User: The target is the molybdopterin synthase sulfur carrier subunit from Chloroflexota.

Target sequence: MTTVHVRLYAGLQDMIGARDIDMDLPAGATVARLREQLGQQYPVVQAFLPVLVCAVDEEYVPNEHVLREGDRVALIPPVSGGR

Starting antibody Fv, numbered sequentially along each chain (H: marks heavy, L: light, and target residues have no prefix): VH: EVQLVESGGGLIQPGGSLRLSCAASGLTFSRSRFSWVRQAPGKGLEWVSVILTDGSTNYADSVKGRFTISRDNSKNTLYLQMNSLRAEDTAVYYCAREPPDSVSWGQGTLVTVSS VL: DIQMTQSPSSLSASVGDRVTITCQASQDGDAILNWYQQKPGKAPKLLIYDTDSLQTGVPSRFSGSGSGTDFTFTISSLQPEDIATYYCQQLNEGSRTFGQGTRLEIK

All structures and binding effects here are computed estimates, untested by experiment.

What happens with L:I32V and L:E93D?

Expert: Predicted binding is greatly reduced. In the starting design, L:Ile32 rests against Tyr9 and L:Glu93 against Val79. Each substitution removes one carbon and may leave those contacts out of reach, but the variant has no reliable pose to confirm this.

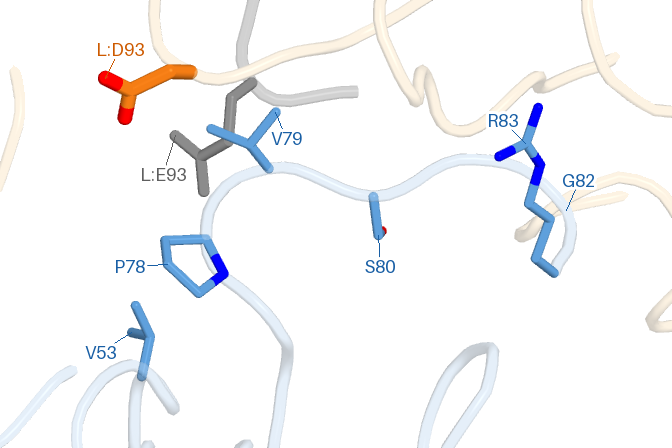
L:E93D near Pro78, Val79 and Ser80, with the old side chain gray, the new one orange and target residues blue. Here and below, any dashes link polar atoms that lie close in one sampled model; the text follows the consensus of the predictions, so the two can differ.

User: What about H:L52R with L:D52L?

Expert: This pair sharply reduces predicted binding and leaves the pose uncertain. H:Leu52 has no consistent target contact, whereas L:Asp52 forms a salt bridge with Arg19 that leucine cannot make. That loss may matter, as may the added heavy-chain charge.

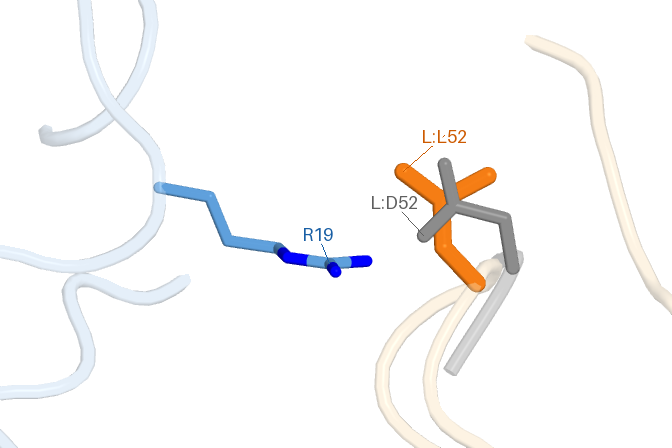
L:D52L beside Arg19, overlaid on the parent pose.

User: And H:R33W with L:S53P?

Expert: Predicted binding is greatly improved, and this variant becomes the parent sequence. H:Arg33 in CDR-H1 packs only against Tyr60, while tryptophan also reaches Val53 and Ser80, suggesting that a broad aromatic ring suits this partly hydrophobic patch.

In CDR-L2, L:Pro53 trades serine's hydrogen bonds to Arg7 and Arg19 for packing against Arg19. L:Asp50 switches its salt bridge from Arg7 to Arg19, and L:Tyr49 gains a hydrogen bond to Arg7. Either substitution, or both, could account for the gain.

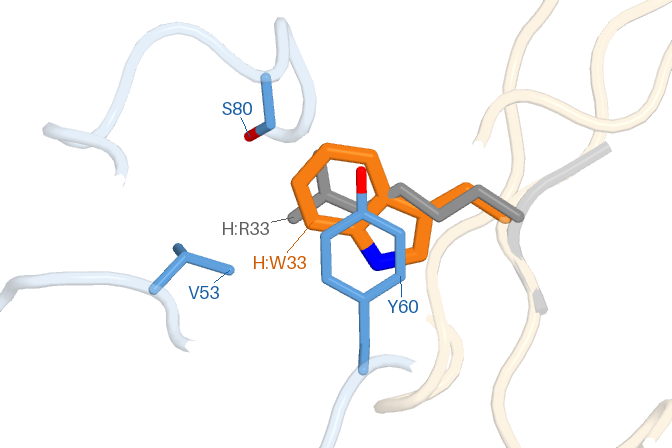
H:R33W with Val53, Tyr60 and Ser80.

User: How do H:P100H and L:D52W fare?

Expert: They reduce predicted binding substantially. H:Pro100 in CDR-H3 nestles among Tyr9, Ala55, Tyr60, Ala74 and Ile76. Histidine keeps most of these contacts and adds Glu58, but trades packing on Tyr60 for a backbone hydrogen bond. L:Trp52 lies against Arg19 without the salt bridge. A polar ring in a hydrophobic pocket and a lost charge pair are both plausible costs.

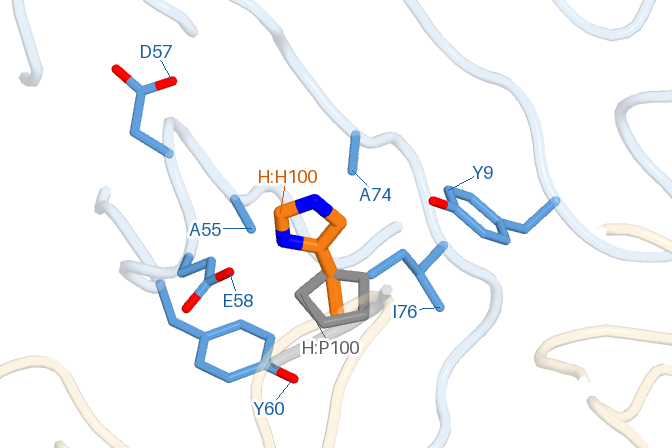
H:P100H among Tyr9, Ala55, Glu58, Tyr60, Ala74 and Ile76.

User: What do H:D101R and L:Y49K do?

Expert: Predicted binding is much reduced, with no dependable pose. H:Asp101 sits near the like-charged Glu58, so arginine looks attractive on paper. However, lysine replaces the framework residue L:Tyr49, which packs on Tyr9 and hydrogen-bonds to Arg7. Losing that ring and placing a positive charge near Arg7 could outweigh any benefit.

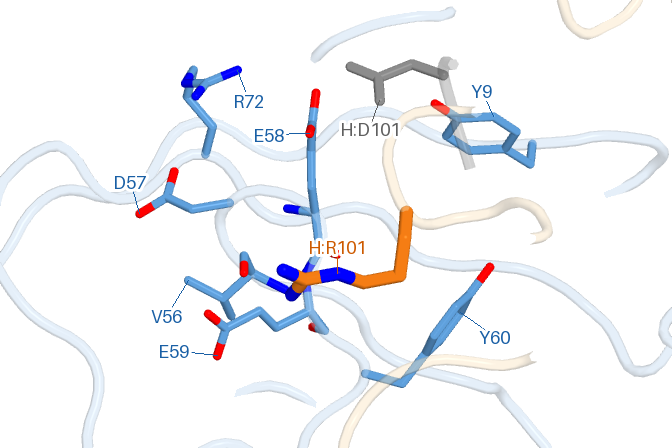
H:D101R near Glu58, overlaid on the parent pose.

User: How about H:W33L and H:P100I?

Expert: The result is a large reduction in predicted binding. H:Leu33 keeps Tyr60 but loses Val53 and Ser80, and H:Ile100 retains only Tyr9 and Ile76 from proline's pocket. Both are hydrophobic, so shape appears to matter as well.

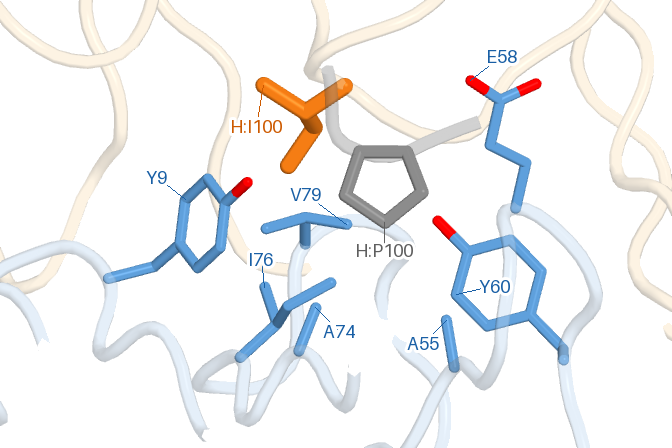
H:P100I among Tyr9, Ala55, Tyr60, Ala74 and Ile76.

User: What comes of H:R31F with H:D101L?

Expert: Predicted binding is strongly reduced, and the model finds no convincing pose. H:Arg31 forms a salt bridge with Glu59, packs against it and Val61, and makes a backbone hydrogen bond with Tyr60. Phenylalanine cannot supply the charge, a possible cost even though H:Leu101 removes a negative charge near Glu58.

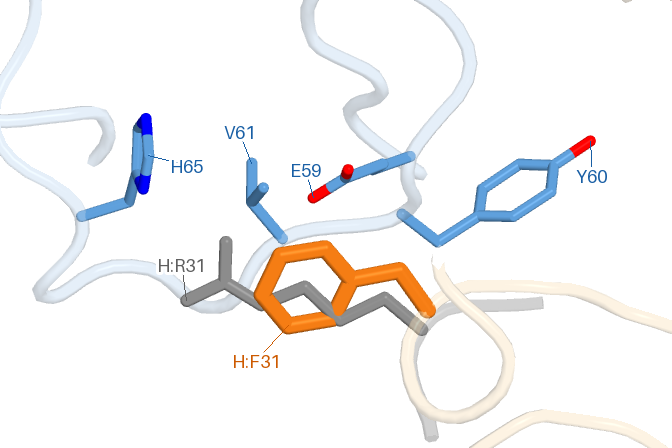
H:R31F near Glu59, Tyr60 and Val61, overlaid on the parent pose.

User: And H:R31K with H:P100I?

Expert: Predicted binding is reduced. H:Lys31 preserves the Glu59 salt bridge and the Tyr60 backbone bond but loses Val61. H:Ile100 again lacks proline's contacts with Ala55, Tyr60 and Ala74. New hydrogen bonds from H:Asp101 to Tyr9 and from L:Arg96 to the Val79 backbone apparently do not compensate.

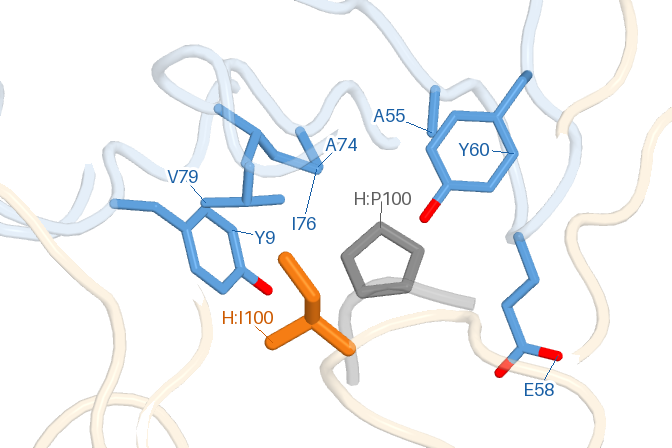
H:P100I with Tyr9, Ile76 and neighboring target residues.

User: What is the effect of L:E93D and L:G94Y?

Expert: Predicted binding is heavily reduced. In CDR-L3, L:Glu93 packs on Pro78 in the parent sequence, while aspartate only grazes it. L:Gly94 just brushes Gly81, whereas tyrosine packs on Ser80 and hydrogen-bonds to the Gly82 backbone. Farther away, L:Asp50 swings from Arg19 back to Arg7, and L:Tyr49 loses its Arg7 bond. The local gains may come at the expense of the wider fit.

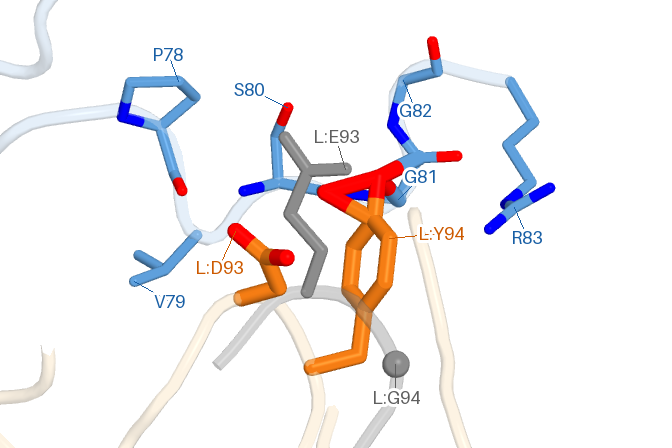
L:E93D and L:G94Y beside the target stretch from Pro78 to Arg83.

User: What if H:R31L is paired with H:W33L?

Expert: The pairing greatly reduces predicted binding and yields no trustworthy pose. Leucines offer neither H:Arg31's charge for Glu59 nor H:Trp33's span across Val53, Tyr60 and Ser80, so CDR-H1 probably loses two anchors at once.

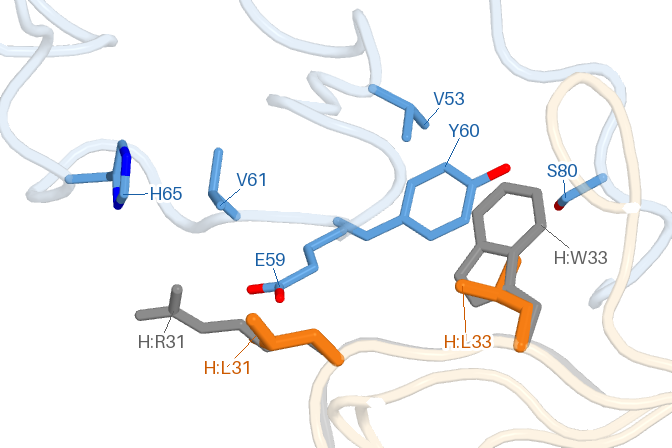
H:R31L and H:W33L near Val53, Glu59 and Tyr60, overlaid on the parent pose.

User: How does H:R31W with H:P100Y compare?

Expert: Predicted binding is far below that of the parent sequence, and the pose is unresolved. Tryptophan forfeits the Glu59 salt bridge, and tyrosine may be too bulky for the pocket that proline fills.

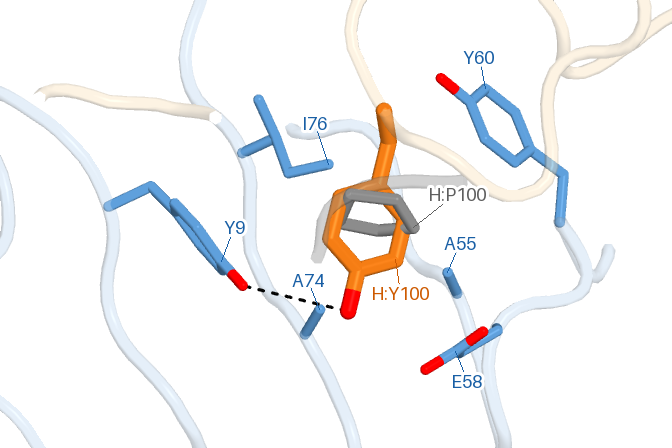
H:P100Y among Tyr9, Ala55, Tyr60, Ala74 and Ile76.

User: What about H:W33V and L:L91W?

Expert: Predicted binding is steeply reduced. H:Val33 keeps only Tyr60 of tryptophan's partners, and H:Pro100 loses its own Tyr60 contact. L:Leu91 merely skims Val79, and L:Trp91 does little more, brushing Tyr60 too. The added ring does not seem to replace the one removed.

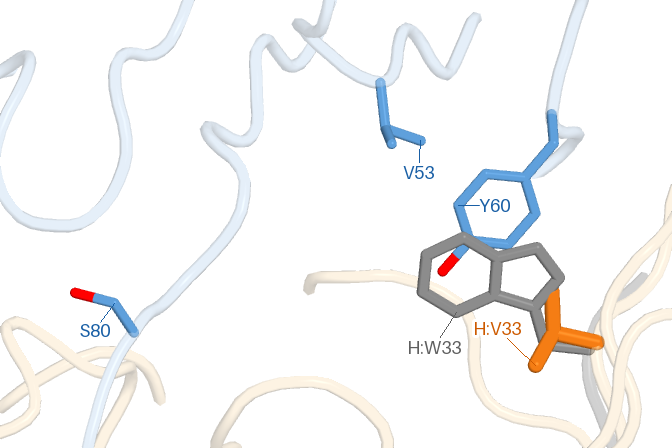
H:W33V with Val53, Tyr60 and Ser80.

User: And H:S56K with L:D50W?

Expert: These reduce predicted binding severely, leaving no credible pose. H:Ser56 makes only glancing contact with Gly82, but L:Asp50 packs on Tyr9, hydrogen-bonds to the Ala10 backbone and forms a salt bridge with Arg19. Disrupting that network is the likelier cause, though the two are not tested separately.

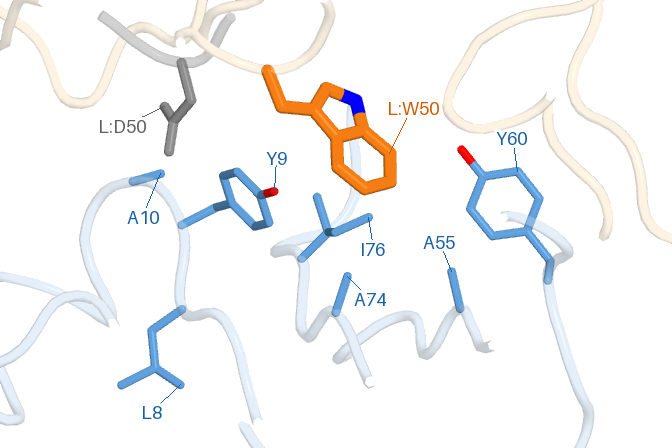
L:D50W near Leu8, Tyr9 and Ala10.

User: What happens with L:D30L and L:P53S?

Expert: A large reduction in predicted binding follows. L:Leu30 in CDR-L1 exchanges aspartate's hydrogen bond to the Gly11 backbone for packing on Gly11 and Phe48. The restored L:Ser53 bonds to Arg7 in place of proline's packing on Arg19. L:Asp50 also leaves Arg19 for Arg7, and L:Tyr49 loses its Arg7 bond, hinting that proline supports the parent's arrangement.

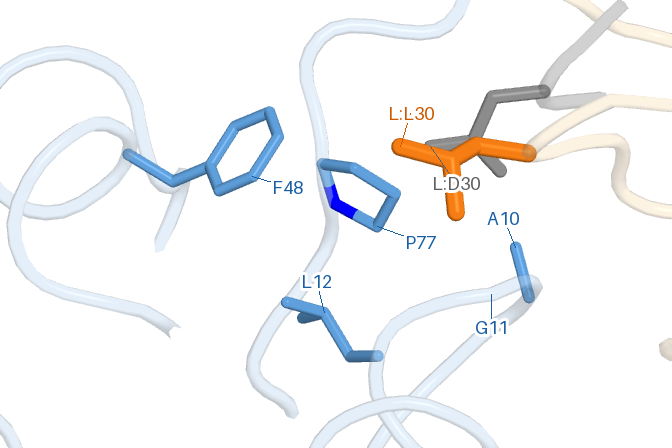
L:D30L near Gly11 and Phe48.

User: How do H:L52Y and L:D30K fare?

Expert: Predicted binding is improved, making this variant the parent sequence. H:Leu52 in CDR-H2 packs on Ser80, while tyrosine extends along Ser80, Gly81 and Gly82 and hydrogen-bonds to the Ser80 backbone. Glycines leave the backbone exposed, which may suit a flat ring with a hydroxyl. L:Gly94 also gains a backbone bond with Val79.

L:Lys30 gives up the Gly11 bond and scarcely contacts Ala10 and Val79. The contacts point toward the tyrosine, but its effect is not isolated.

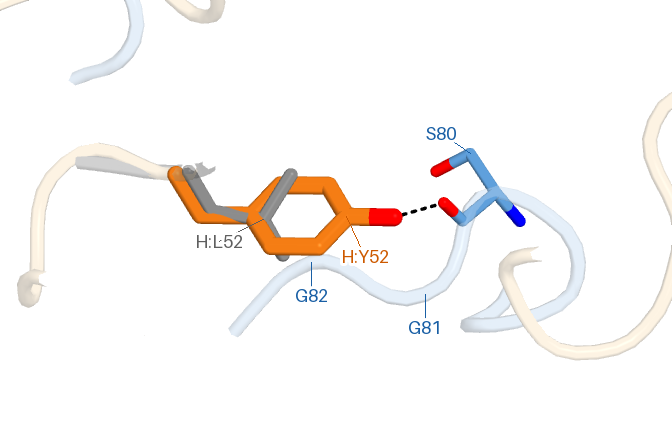
H:L52Y alongside Ser80, Gly81 and Gly82.

User: What do H:P99M and L:R96K do?

Expert: They improve predicted binding, and both are carried forward. H:Pro99 packs only on Glu58, whereas the longer, flexible methionine lies along Glu58, Glu59 and Tyr60. H:Arg97 also gains a salt bridge with Glu58. L:Lys96 has no lasting target contact, giving up arginine's bond to the Ser80 backbone, and H:Trp33 and H:Tyr52 lose some contacts in that region. The gains around Glu58 plausibly outweigh these losses.

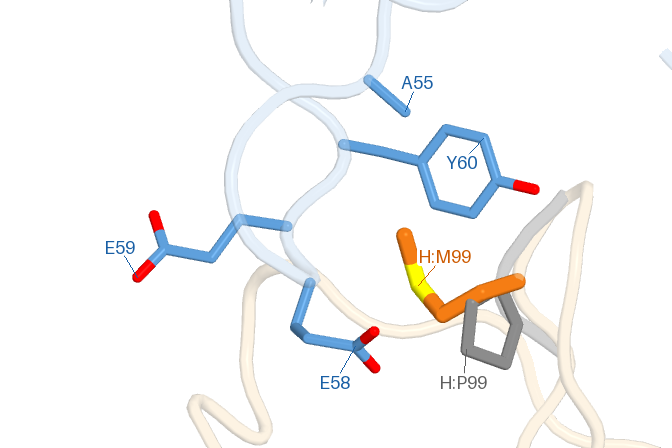
H:P99M near Glu58, Glu59 and Tyr60.

User: Which design is best overall, and what does this target want from a binder?

Expert: The best carries H:R33W, H:L52Y, H:P99M, L:D30K, L:S53P and L:R96K. Its predicted binding is greatly improved over the start, with a confidently modeled interface.

Its sequence: VH: EVQLVESGGGLIQPGGSLRLSCAASGLTFSRSWFSWVRQAPGKGLEWVSVIYTDGSTNYADSVKGRFTISRDNSKNTLYLQMNSLRAEDTAVYYCAREMPDSVSWGQGTLVTVSS VL: DIQMTQSPSSLSASVGDRVTITCQASQDGKAILNWYQQKPGKAPKLLIYDTDPLQTGVPSRFSGSGSGTDFTFTISSLQPEDIATYYCQQLNEGSKTFGQGTRLEIK

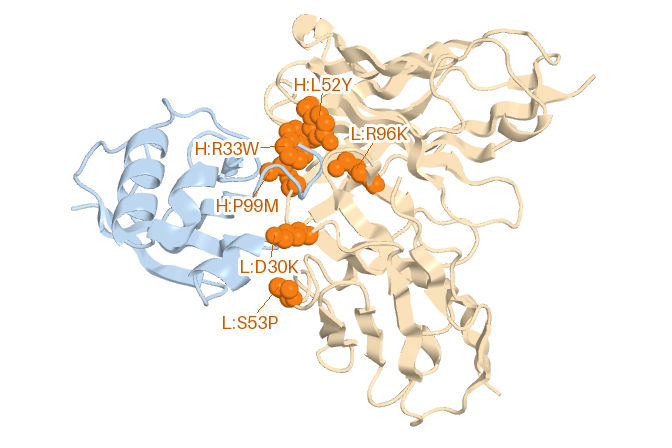
The final complex, with the target pale blue, the binder pale orange and side chains that differ from the start as orange spheres.

Because the substitutions come in pairs, individual preferences are inferences. The predictions favor compact H:Pro100 in the pocket of Tyr9, Ala55, Tyr60, Ala74 and Ile76, a large aromatic like H:Trp33 over Val53 and Tyr60, and a long nonpolar side chain like H:Met99 along Glu58 to Tyr60. H:Tyr52 suits the glycine-rich tail, where H:Asp54 also pairs with Arg83.

Around this core, they favor complementary charges: H:Arg31 for Glu59, H:Arg97 for Glu58, and L:Asp50 and L:Asp52 for Arg19, with L:Pro53 alongside. L:Tyr49 and L:Ile32 cover Tyr9.

The predictions argue against shrinking H:Trp33, putting larger side chains in place of H:Pro100, shortening L:Glu93, or trading the salt bridges to Glu59 and Arg19 for hydrophobic bulk.